The target is a RusA family crossover junction endodeoxyribonuclease from Pseudomonadota.

Target sequence: MKFTMVYLSDDQNPGDVNNFVKPVQDALCGCVYGDDSMVKDVSAHMRYLGEPNGVVGLPLKLVDALVNGDVCVYVAIHDSIELAEVFK

Starting minibinder sequence: GPIRVIERTYIKDKNGNKTLIFEREMIVKSFSSASKLLGRIIRSLDFEYFEFIIRSGKDSMPVNIRVPKPDYEILVDIDFIKLPPN

Here is the predicted structure of the unmutated complex.
């Protein structure tokens, strides 16, 4: 599986993003590693809400958060990708 | 501090109609307990593919989970609400 996380912050230099994602990481480690499935791909992104962020092609829940200016963590679990896709 | 947890599960059909199928409310003692509860809820959904978003509010942390199925969606909304000290 591929794990994708996007953290939207209201601080240009948040310094300690782990305090916002720590509960999510703890829950996901128990969930992901407790299943027969293996996470083969991990993608993590942080964006400042005060900068321009394009919304084209993003999941609806993430678009909504960007439009509303919500501080949040978006997570998606998907099929694994081909290794070549990592380098595009 | 103590956290009030409100969990609601819906089935959303192809027409966009949502039907509430499960609801519970509880209080947990800490953020660590809330994190463990969130993990148990996600694990109980038993699906390969899902998405969720966790929002940071002033006194709450809303979580919205979507699990797609071929003919419907499962939606789980969880509010983690900080309670004042007793």
């Amino acid at each position: 599986m591929k794990f994708t996380m996007v953290y939207l912050s209201d601080d240009q230099n948040p310094g300690d993003v782990n305090n916002f994602v720590k509960p999510v990481q703890d829950a996901l480690c128990g969930c992901v590693y407790g299943d027969d499935s293996m996470v083969k791909d991990v993608s993590a992104h942080m964006r400042y809400l005060g900068e321009p962020n394009g919304v084209v092609g993003l999941p609806l829940k993430l678009v909504d958060a960007l439009v509303n200016g919500d501080v949040c963590v978006y997570v998606a679990i998907h099929d694994s990708i081909e290794l070549a896709e990592v380098f595009k | 501090g103590p956290i009030r947890v409100i969990e609601r599960t819906y089935i959303k059909d192809k027409n966009g109609n949502k039907t509430l199928i499960f609801e519970r409310e509880m209080i947990v003692k800490s953020f660590s307990s809330a994190s463990k509860l969130l993990g148990r809820i996600i694990r109980s959904l038993d699906f390969e593919y899902f998405e969720f978003i966790i929002r940071s509010g002033k006194d709450s942390m809303p979580v919205n989970i979507r699990v797609p199925k071929p003919d419907y969606e499962i939606l789980v909304d969880i509010d983690f609400i900080k309670l004042p000290p007793n």

Every structure and every shift in binding described here is a computed prediction, not a measurement.

The first design makes the changes P2L/Y49F in the starting binder, which serves as the parent sequence. Both positions lie in loops, where P2 has no lasting contact with the target and Y49 rests against target H78. P2L/Y49F likely makes a looser binder, so the parent sequence stays. The variant cannot be placed reliably on the target. Phenylalanine lacks tyrosine's hydroxyl and leucine lacks proline's rigidity, and either loss could matter.

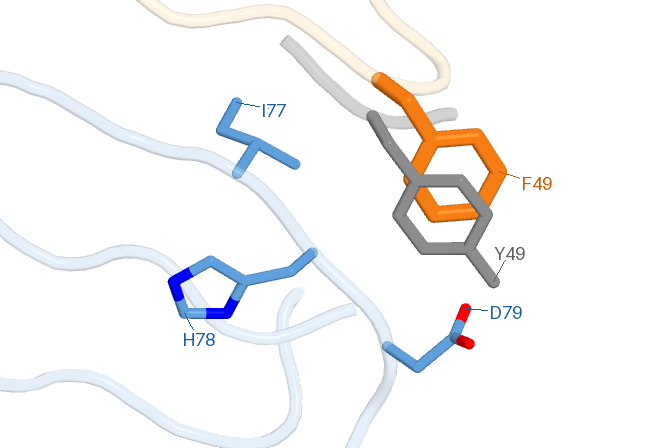
Binder change Y49F, with the old side chain in gray, the new one in orange, and target I77, H78 and D79 in blue. Dashes in these pictures mark polar contacts in a single prediction; the description keeps to bonds found in a majority of the models.

In S35I/S56F, the binder gives up two serines. S35, in helix 1, touches target P23 and hydrogen-bonds to its backbone. S56, in strand 3, lies against target F20 and V71 and shares a backbone hydrogen bond with V71. With these changes, the binder ends up binding better in the prediction, and this becomes the parent sequence.

I35 has no steady partner, but F56 keeps the backbone bond and spreads across target V71, C72 and V73, while binder I42 gains contact with target L28. Burying a large nonpolar ring plausibly explains the gain, though S35I may share the credit.

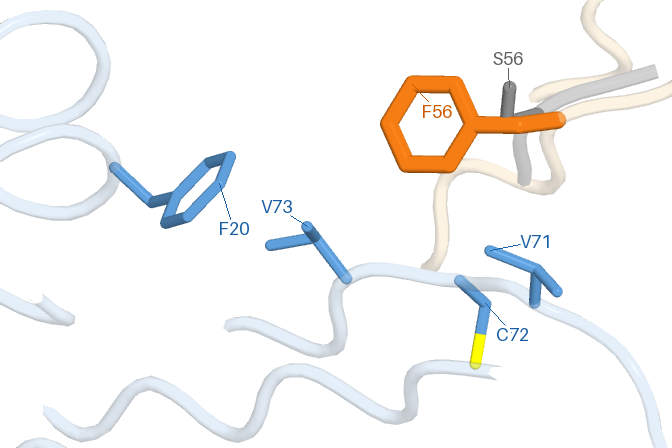
Binder change S56F beside target F20, V71, C72 and V73.

E51M/F56I replaces that ring along with another strand 3 residue, E51, which contacts target K61, Y74 and A76 and hydrogen-bonds to Y74. Per the model, the pair probably lowers affinity sharply, and it is dropped. No dependable complex emerges. Methionine is a poor substitute for a carboxylate as a hydrogen-bond acceptor, and isoleucine offers less surface than phenylalanine, so both changes are suspect.

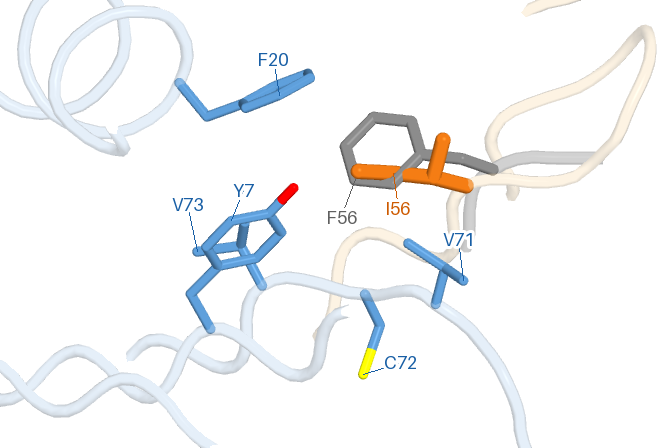
Binder change F56I with target Y7, F20, V71, C72 and V73.

Y49L/F50E falls where the binder's loop enters strand 3. In the parent sequence, Y49 touches target H78 and D79 and hydrogen-bonds to D79, while F50 leans on target I77 and bonds to it backbone to backbone. With these changes in place, the binder is predicted to hold the target far more loosely, and neither is kept. Its position becomes uncertain. Leucine cannot form a side-chain hydrogen bond, and glutamate may pay heavily for bringing a charge beside the target's nonpolar I77.

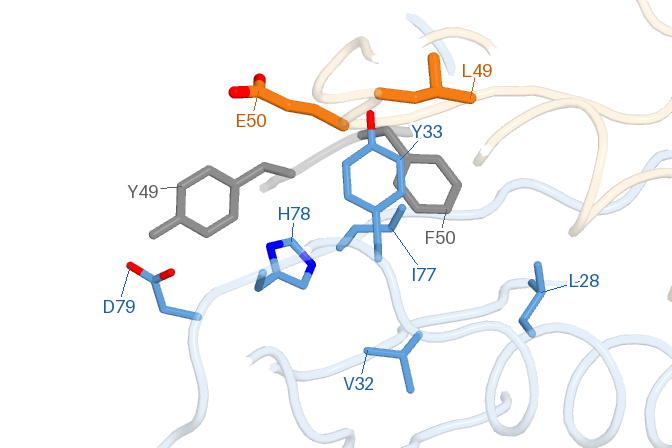
Binder changes Y49L/F50E among target L28, V32, Y33, I77, H78 and D79.

F50Y/F52H makes two binder rings more polar. F50 and F52 sit against target I77 and V75 respectively, each also sharing a backbone hydrogen bond with its partner. This likely makes a much looser binder than the parent sequence, which stands. The prediction settles on no clear arrangement. Polar atoms are costly to bury without partners, which may make both rings a poor match for this greasy surface.

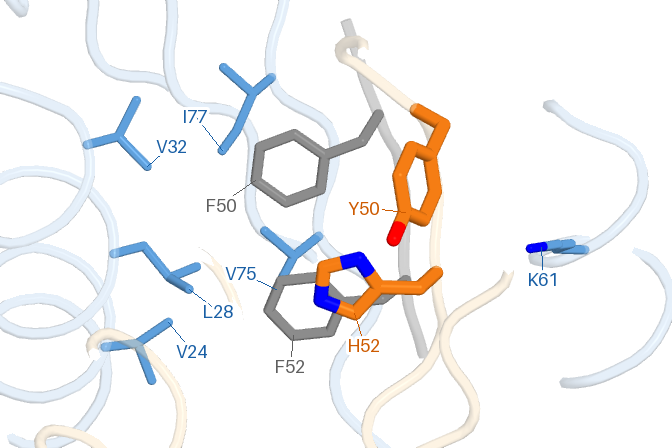
Binder changes F50Y/F52H near target V24, L28, V32, K61, V75 and I77.

Next comes I53V/N64K. Binder I53, in strand 3, nestles against target K61, C72 and Y74, while N64, in strand 4, only grazes K61. Here the binder is expected to end up binding far worse, and the design is set aside without a trustworthy picture of its contacts. Valine removes a carbon from a well-packed side chain, and the new lysine could repel target K61, but the two effects cannot be separated.

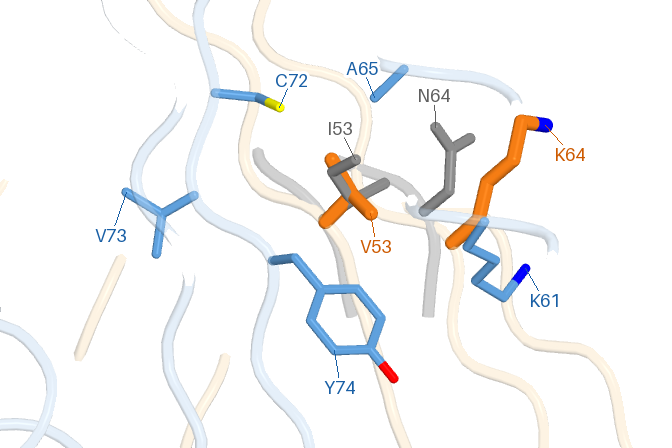
Binder changes I53V/N64K with target K61, A65, C72, V73 and Y74.

E51K/R66G reverses the charge of binder E51, which lies against target K61 and bonds to Y74, and removes the side chain of R66, a strand 4 residue that brushes K61. According to the model, affinity probably falls steeply, so the parent sequence remains. No binding mode is well defined. A lysine facing the target's lysine should be unfavorable, and glycine's flexibility may also weaken the binder's sheet.

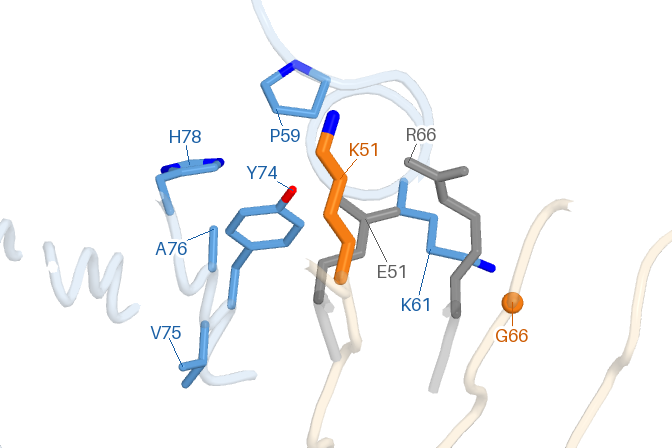
Binder changes E51K/R66G near target P59, K61, Y74, V75, A76 and H78.

I54L/F56W keeps both binder positions hydrophobic but alters their shapes. I54 shares a backbone hydrogen bond with target V73, and F56 covers target V71 through V73. Once these changes are made, the modelled binder holds on far more loosely, and they are discarded. It has no reliable placement. Leucine favors strands less than isoleucine does, and tryptophan may be too bulky for the space phenylalanine fills.

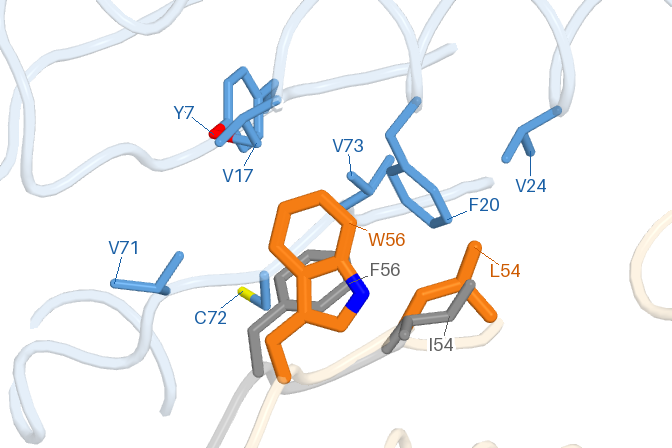
Binder changes I54L/F56W among target Y7, V17, F20, V24 and V71 through V73.

R43L/F56I pairs isoleucine at binder position 56 with a change in helix 1, where R43 rests on target C31. The combination likely makes a looser binder than the parent sequence and is not carried forward. L43 still meets C31. I56 keeps the backbone bond and touches target F20 and V71, but no longer C72 or V73, and binder Y49 lets go of target D79. These losses may explain the decline. Since E51M/F56I fares much worse, E51M probably does harm of its own.

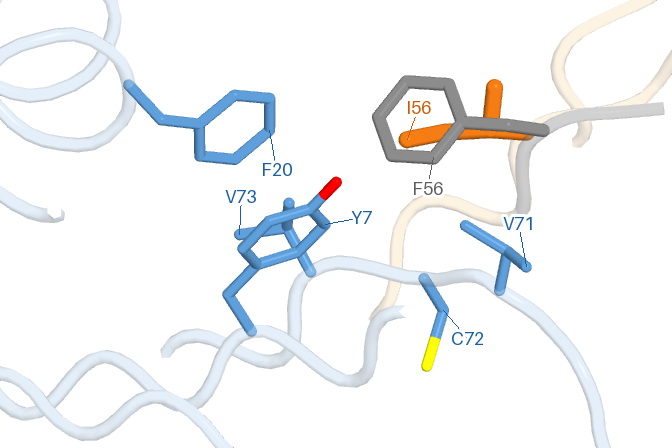
Binder change F56I alongside target Y7, F20, V71, C72 and V73.

R43K/R55P exchanges two binder arginines: R43, against target C31, and R55, which forms a salt bridge from strand 3 to target D70. For this pair, predicted binding ends up far worse, and the parent sequence is retained. The complex is too uncertain to read. Proline is the likelier culprit, since it removes the charge and fits poorly within a strand, whereas lysine resembles the arginine it replaces.

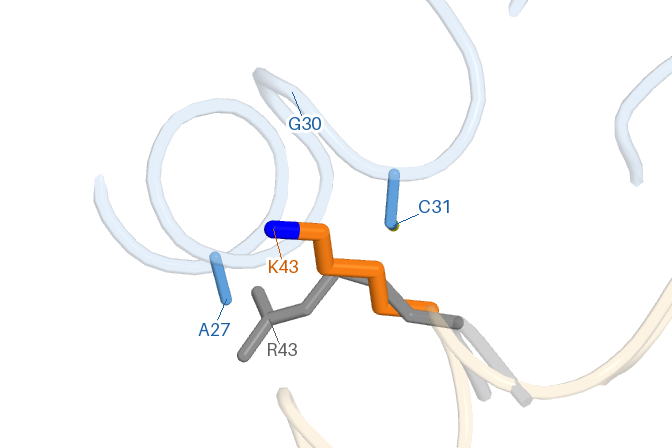
Binder change R43K, overlaid on the parent sequence's pose, with target A27, G30 and C31.

I53M/N64Q lengthens binder I53, which contacts target K61, C72 and Y74, and N64, which just reaches K61. The model suggests that this greatly lowers affinity, so the design is dropped. Yet M53 keeps those partners and adds target L62 and A65, and Q64 still skims K61. Binder I42 does lose target L28, but the contacts do not explain so large a decline. Touching more residues is no guarantee of a better fit.

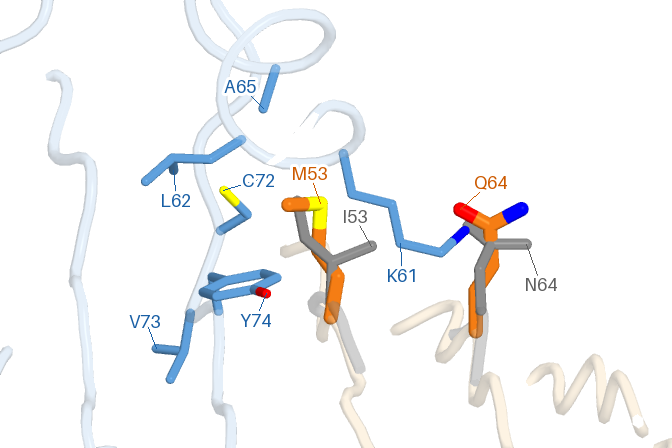
Binder changes I53M/N64Q beside target K61, L62, A65, C72, V73 and Y74.

In R43S/F56M, serine replaces the binder arginine on target C31, and methionine replaces the ring over target V71 through V73. So altered, the binder is predicted to bind more loosely, and the parent sequence stays. S43 touches target C31 and V32. M56 behaves like isoleucine, keeping the backbone bond and meeting target F20 and V71, and binder Y49 again loses target D79. The repetition suggests that covering target C72 and V73 is worth more than reaching F20.

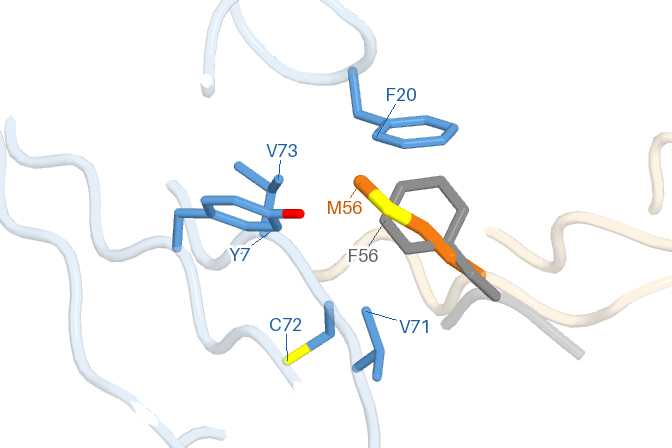
Binder change F56M with target Y7, F20, V71, C72 and V73.

R43V/F56L puts branched hydrophobic residues at the same binder positions, which face target C31 and V71 through V73. It likely makes a far looser binder and is set aside. No convincing bound structure results. Leucine may fail to reproduce the flat face of phenylalanine, and valine, which suits helices poorly, may add to the cost.

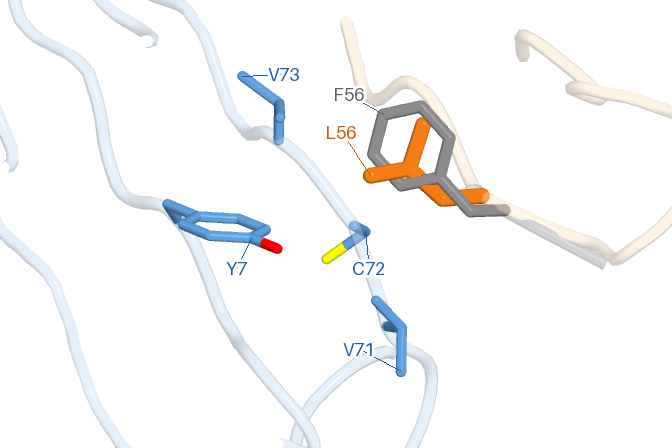
Binder change F56L near target Y7, V71, C72 and V73.

R55P/F56H changes neighbors in binder strand 3, the arginine bridging to target D70 and the ring beside target V71. This binder ends up with far worse computed binding and no settled position, so neither change is kept. Both designs containing R55P have now fared badly, consistent with a disrupted strand, although histidine's smaller, more polar ring may also hurt.

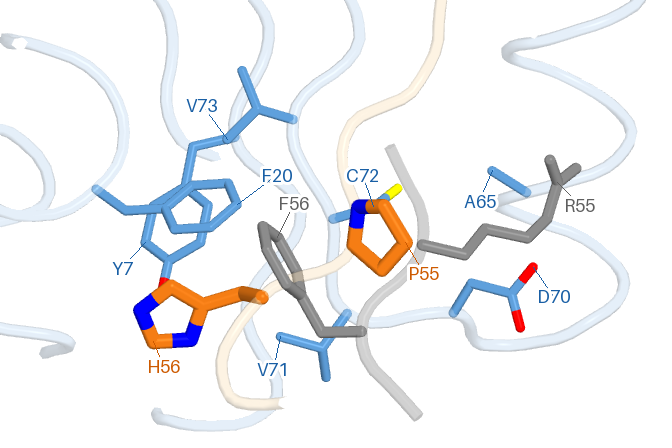
Binder changes R55P/F56H among target Y7, F20, A65 and D70 through V73.

R43E/E51F reverses the binder's charge next to target C31 and puts a ring in place of the glutamate that meets target K61, Y74 and A76. Per the model, it probably cuts affinity severely, leaving the parent sequence in place. The new contacts cannot be assigned with confidence. Like methionine and lysine, phenylalanine lacks the carboxylate that can accept a hydrogen bond from Y74 and complement K61, which suggests a shared cause.

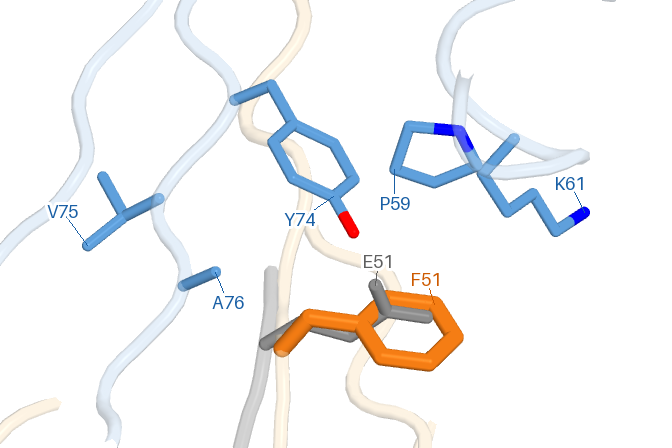
Binder change E51F beside target P59, K61, Y74, V75 and A76.

E48K/R66T involves binder E48, a loop residue with no consistent target contact, and R66, which brushes target K61. Once these changes are made, the binder is predicted to bind more tightly, and the design becomes the parent sequence. K48 lightly touches target I77 and H78, and T66 hydrogen-bonds to K61. Besides adding that bond, the pair may relieve repulsion, removing a positive charge near target K61 and a negative one near target D79. Neither change is tested alone.

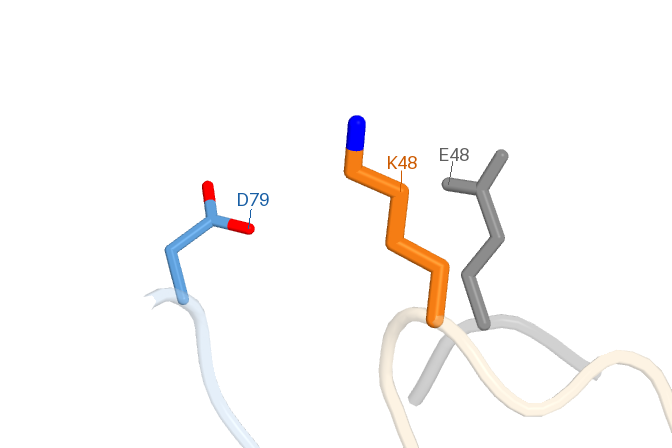
Binder change E48K with target D79.

Y49L/I65E replaces the binder tyrosine that rests on target H78 and bonds to D79, together with I65, a strand 4 residue in marginal contact with target K61. It likely makes a much looser binder than the new parent sequence and is discarded. Its placement is unreliable. Y49L again accompanies a large loss, but swapping a hydrophobic strand residue for glutamate could also destabilize the binder's own fold.

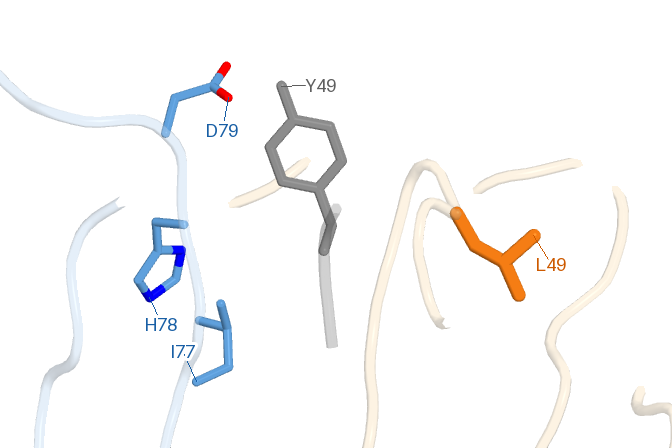
Binder change Y49L, overlaid on the parent sequence's pose, with target I77, H78 and D79.

F50L/I65V shrinks binder F50, which meets target I77 through both packing and a backbone bond, and I65, at the fringe of target K61. As for this pair, the binder ends up binding better in the model, and both changes enter the parent sequence.

L50 keeps only the backbone bond, and V65 still grazes K61. Elsewhere, binder I35 gains target A27, binder F47 gains target I77, and binder Y49 trades target D79 for A76. Smaller nonpolar side chains may let their neighbors settle closer. The bond to D79 also appears dispensable, which weakens it as an explanation for earlier losses.

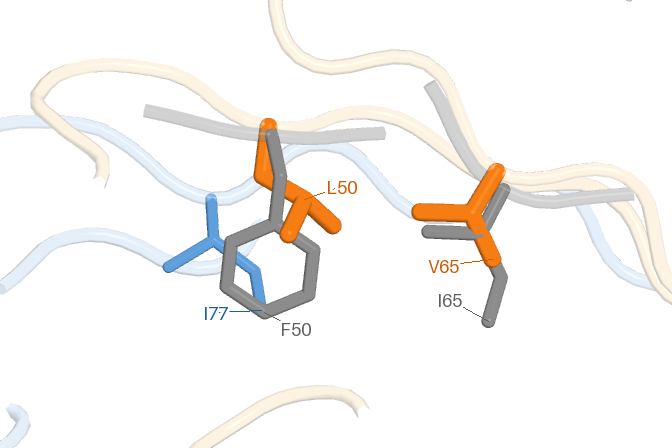
Binder changes F50L/I65V with target I77.

I42A/F52Y trims binder I42, a helix 1 residue now in faint contact with target I77, and adds a hydroxyl to F52, which lies against target L28 and V75. With these changes, the binder is expected to bind far more loosely, and the parent sequence stands. A42 loses touch with the target, Y52 keeps its packing and backbone bond, and binder K48 even gains a salt bridge to target D79. The contacts do not account for the size of the loss, though a buried hydroxyl or a cavity left by alanine might.

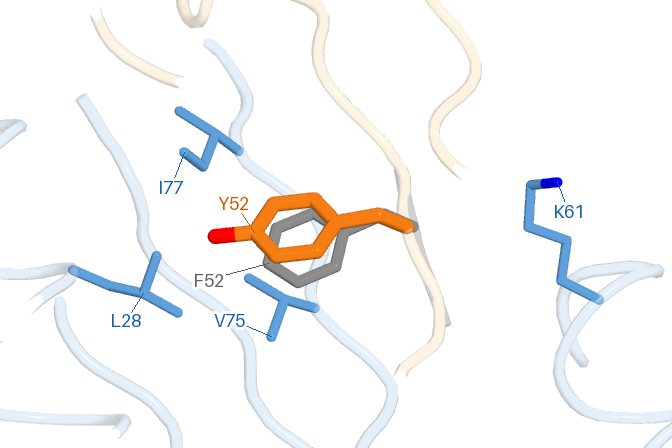
Binder change F52Y near target L28, K61, V75 and I77.

The best design overall carries S35I/E48K/F50L/S56F/I65V/R66T. It is predicted to bind far better than the starting binder, with a confidently modelled interface.

Final sequence: GPIRVIERTYIKDKNGNKTLIFEREMIVKSFSSAIKLLGRIIRSLDFKYLEFIIRFGKDSMPVNVTVPKPDYEILVDIDFIKLPPN

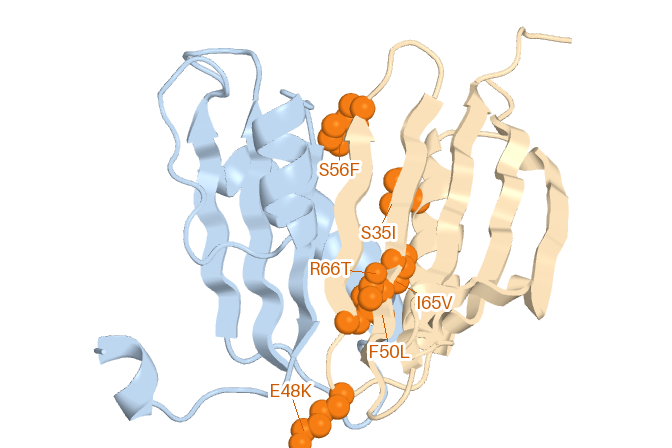
The whole final complex, with the target in pale blue, the binder in pale orange, and side chains that differ from the start as orange spheres.

The predictions favor a binder that pairs a strand with the target's own. Binder positions 50, 52, 54 and 56 form backbone hydrogen bonds with target I77, V75, V73 and V71, and do best with nonpolar side chains: L50, F52, I54 and F56. Between them, binder E51 offers a carboxylate to target Y74 beside K61, I53 fits against target K61, C72 and Y74, and R55 supplies a positive charge for target D70.

Around this strand, the favored binder places hydrophobic I35 on target A27, aromatic F47 on target M1 and I77, and Y49 on target A76 and H78. Its small polar T66 hydrogen-bonds to target K61.

Because every design changes two residues, these preferences are inferences. Taken together, the predictions argue against proline in the pairing strand, added positive charge near target K61, polar groups at binder positions 50 and 52, and replacing binder Y49 or E51. They also discourage treating hydrophobic residues as interchangeable, since even modest changes of shape at binder I53, I54 and F56 accompany weaker predicted binding.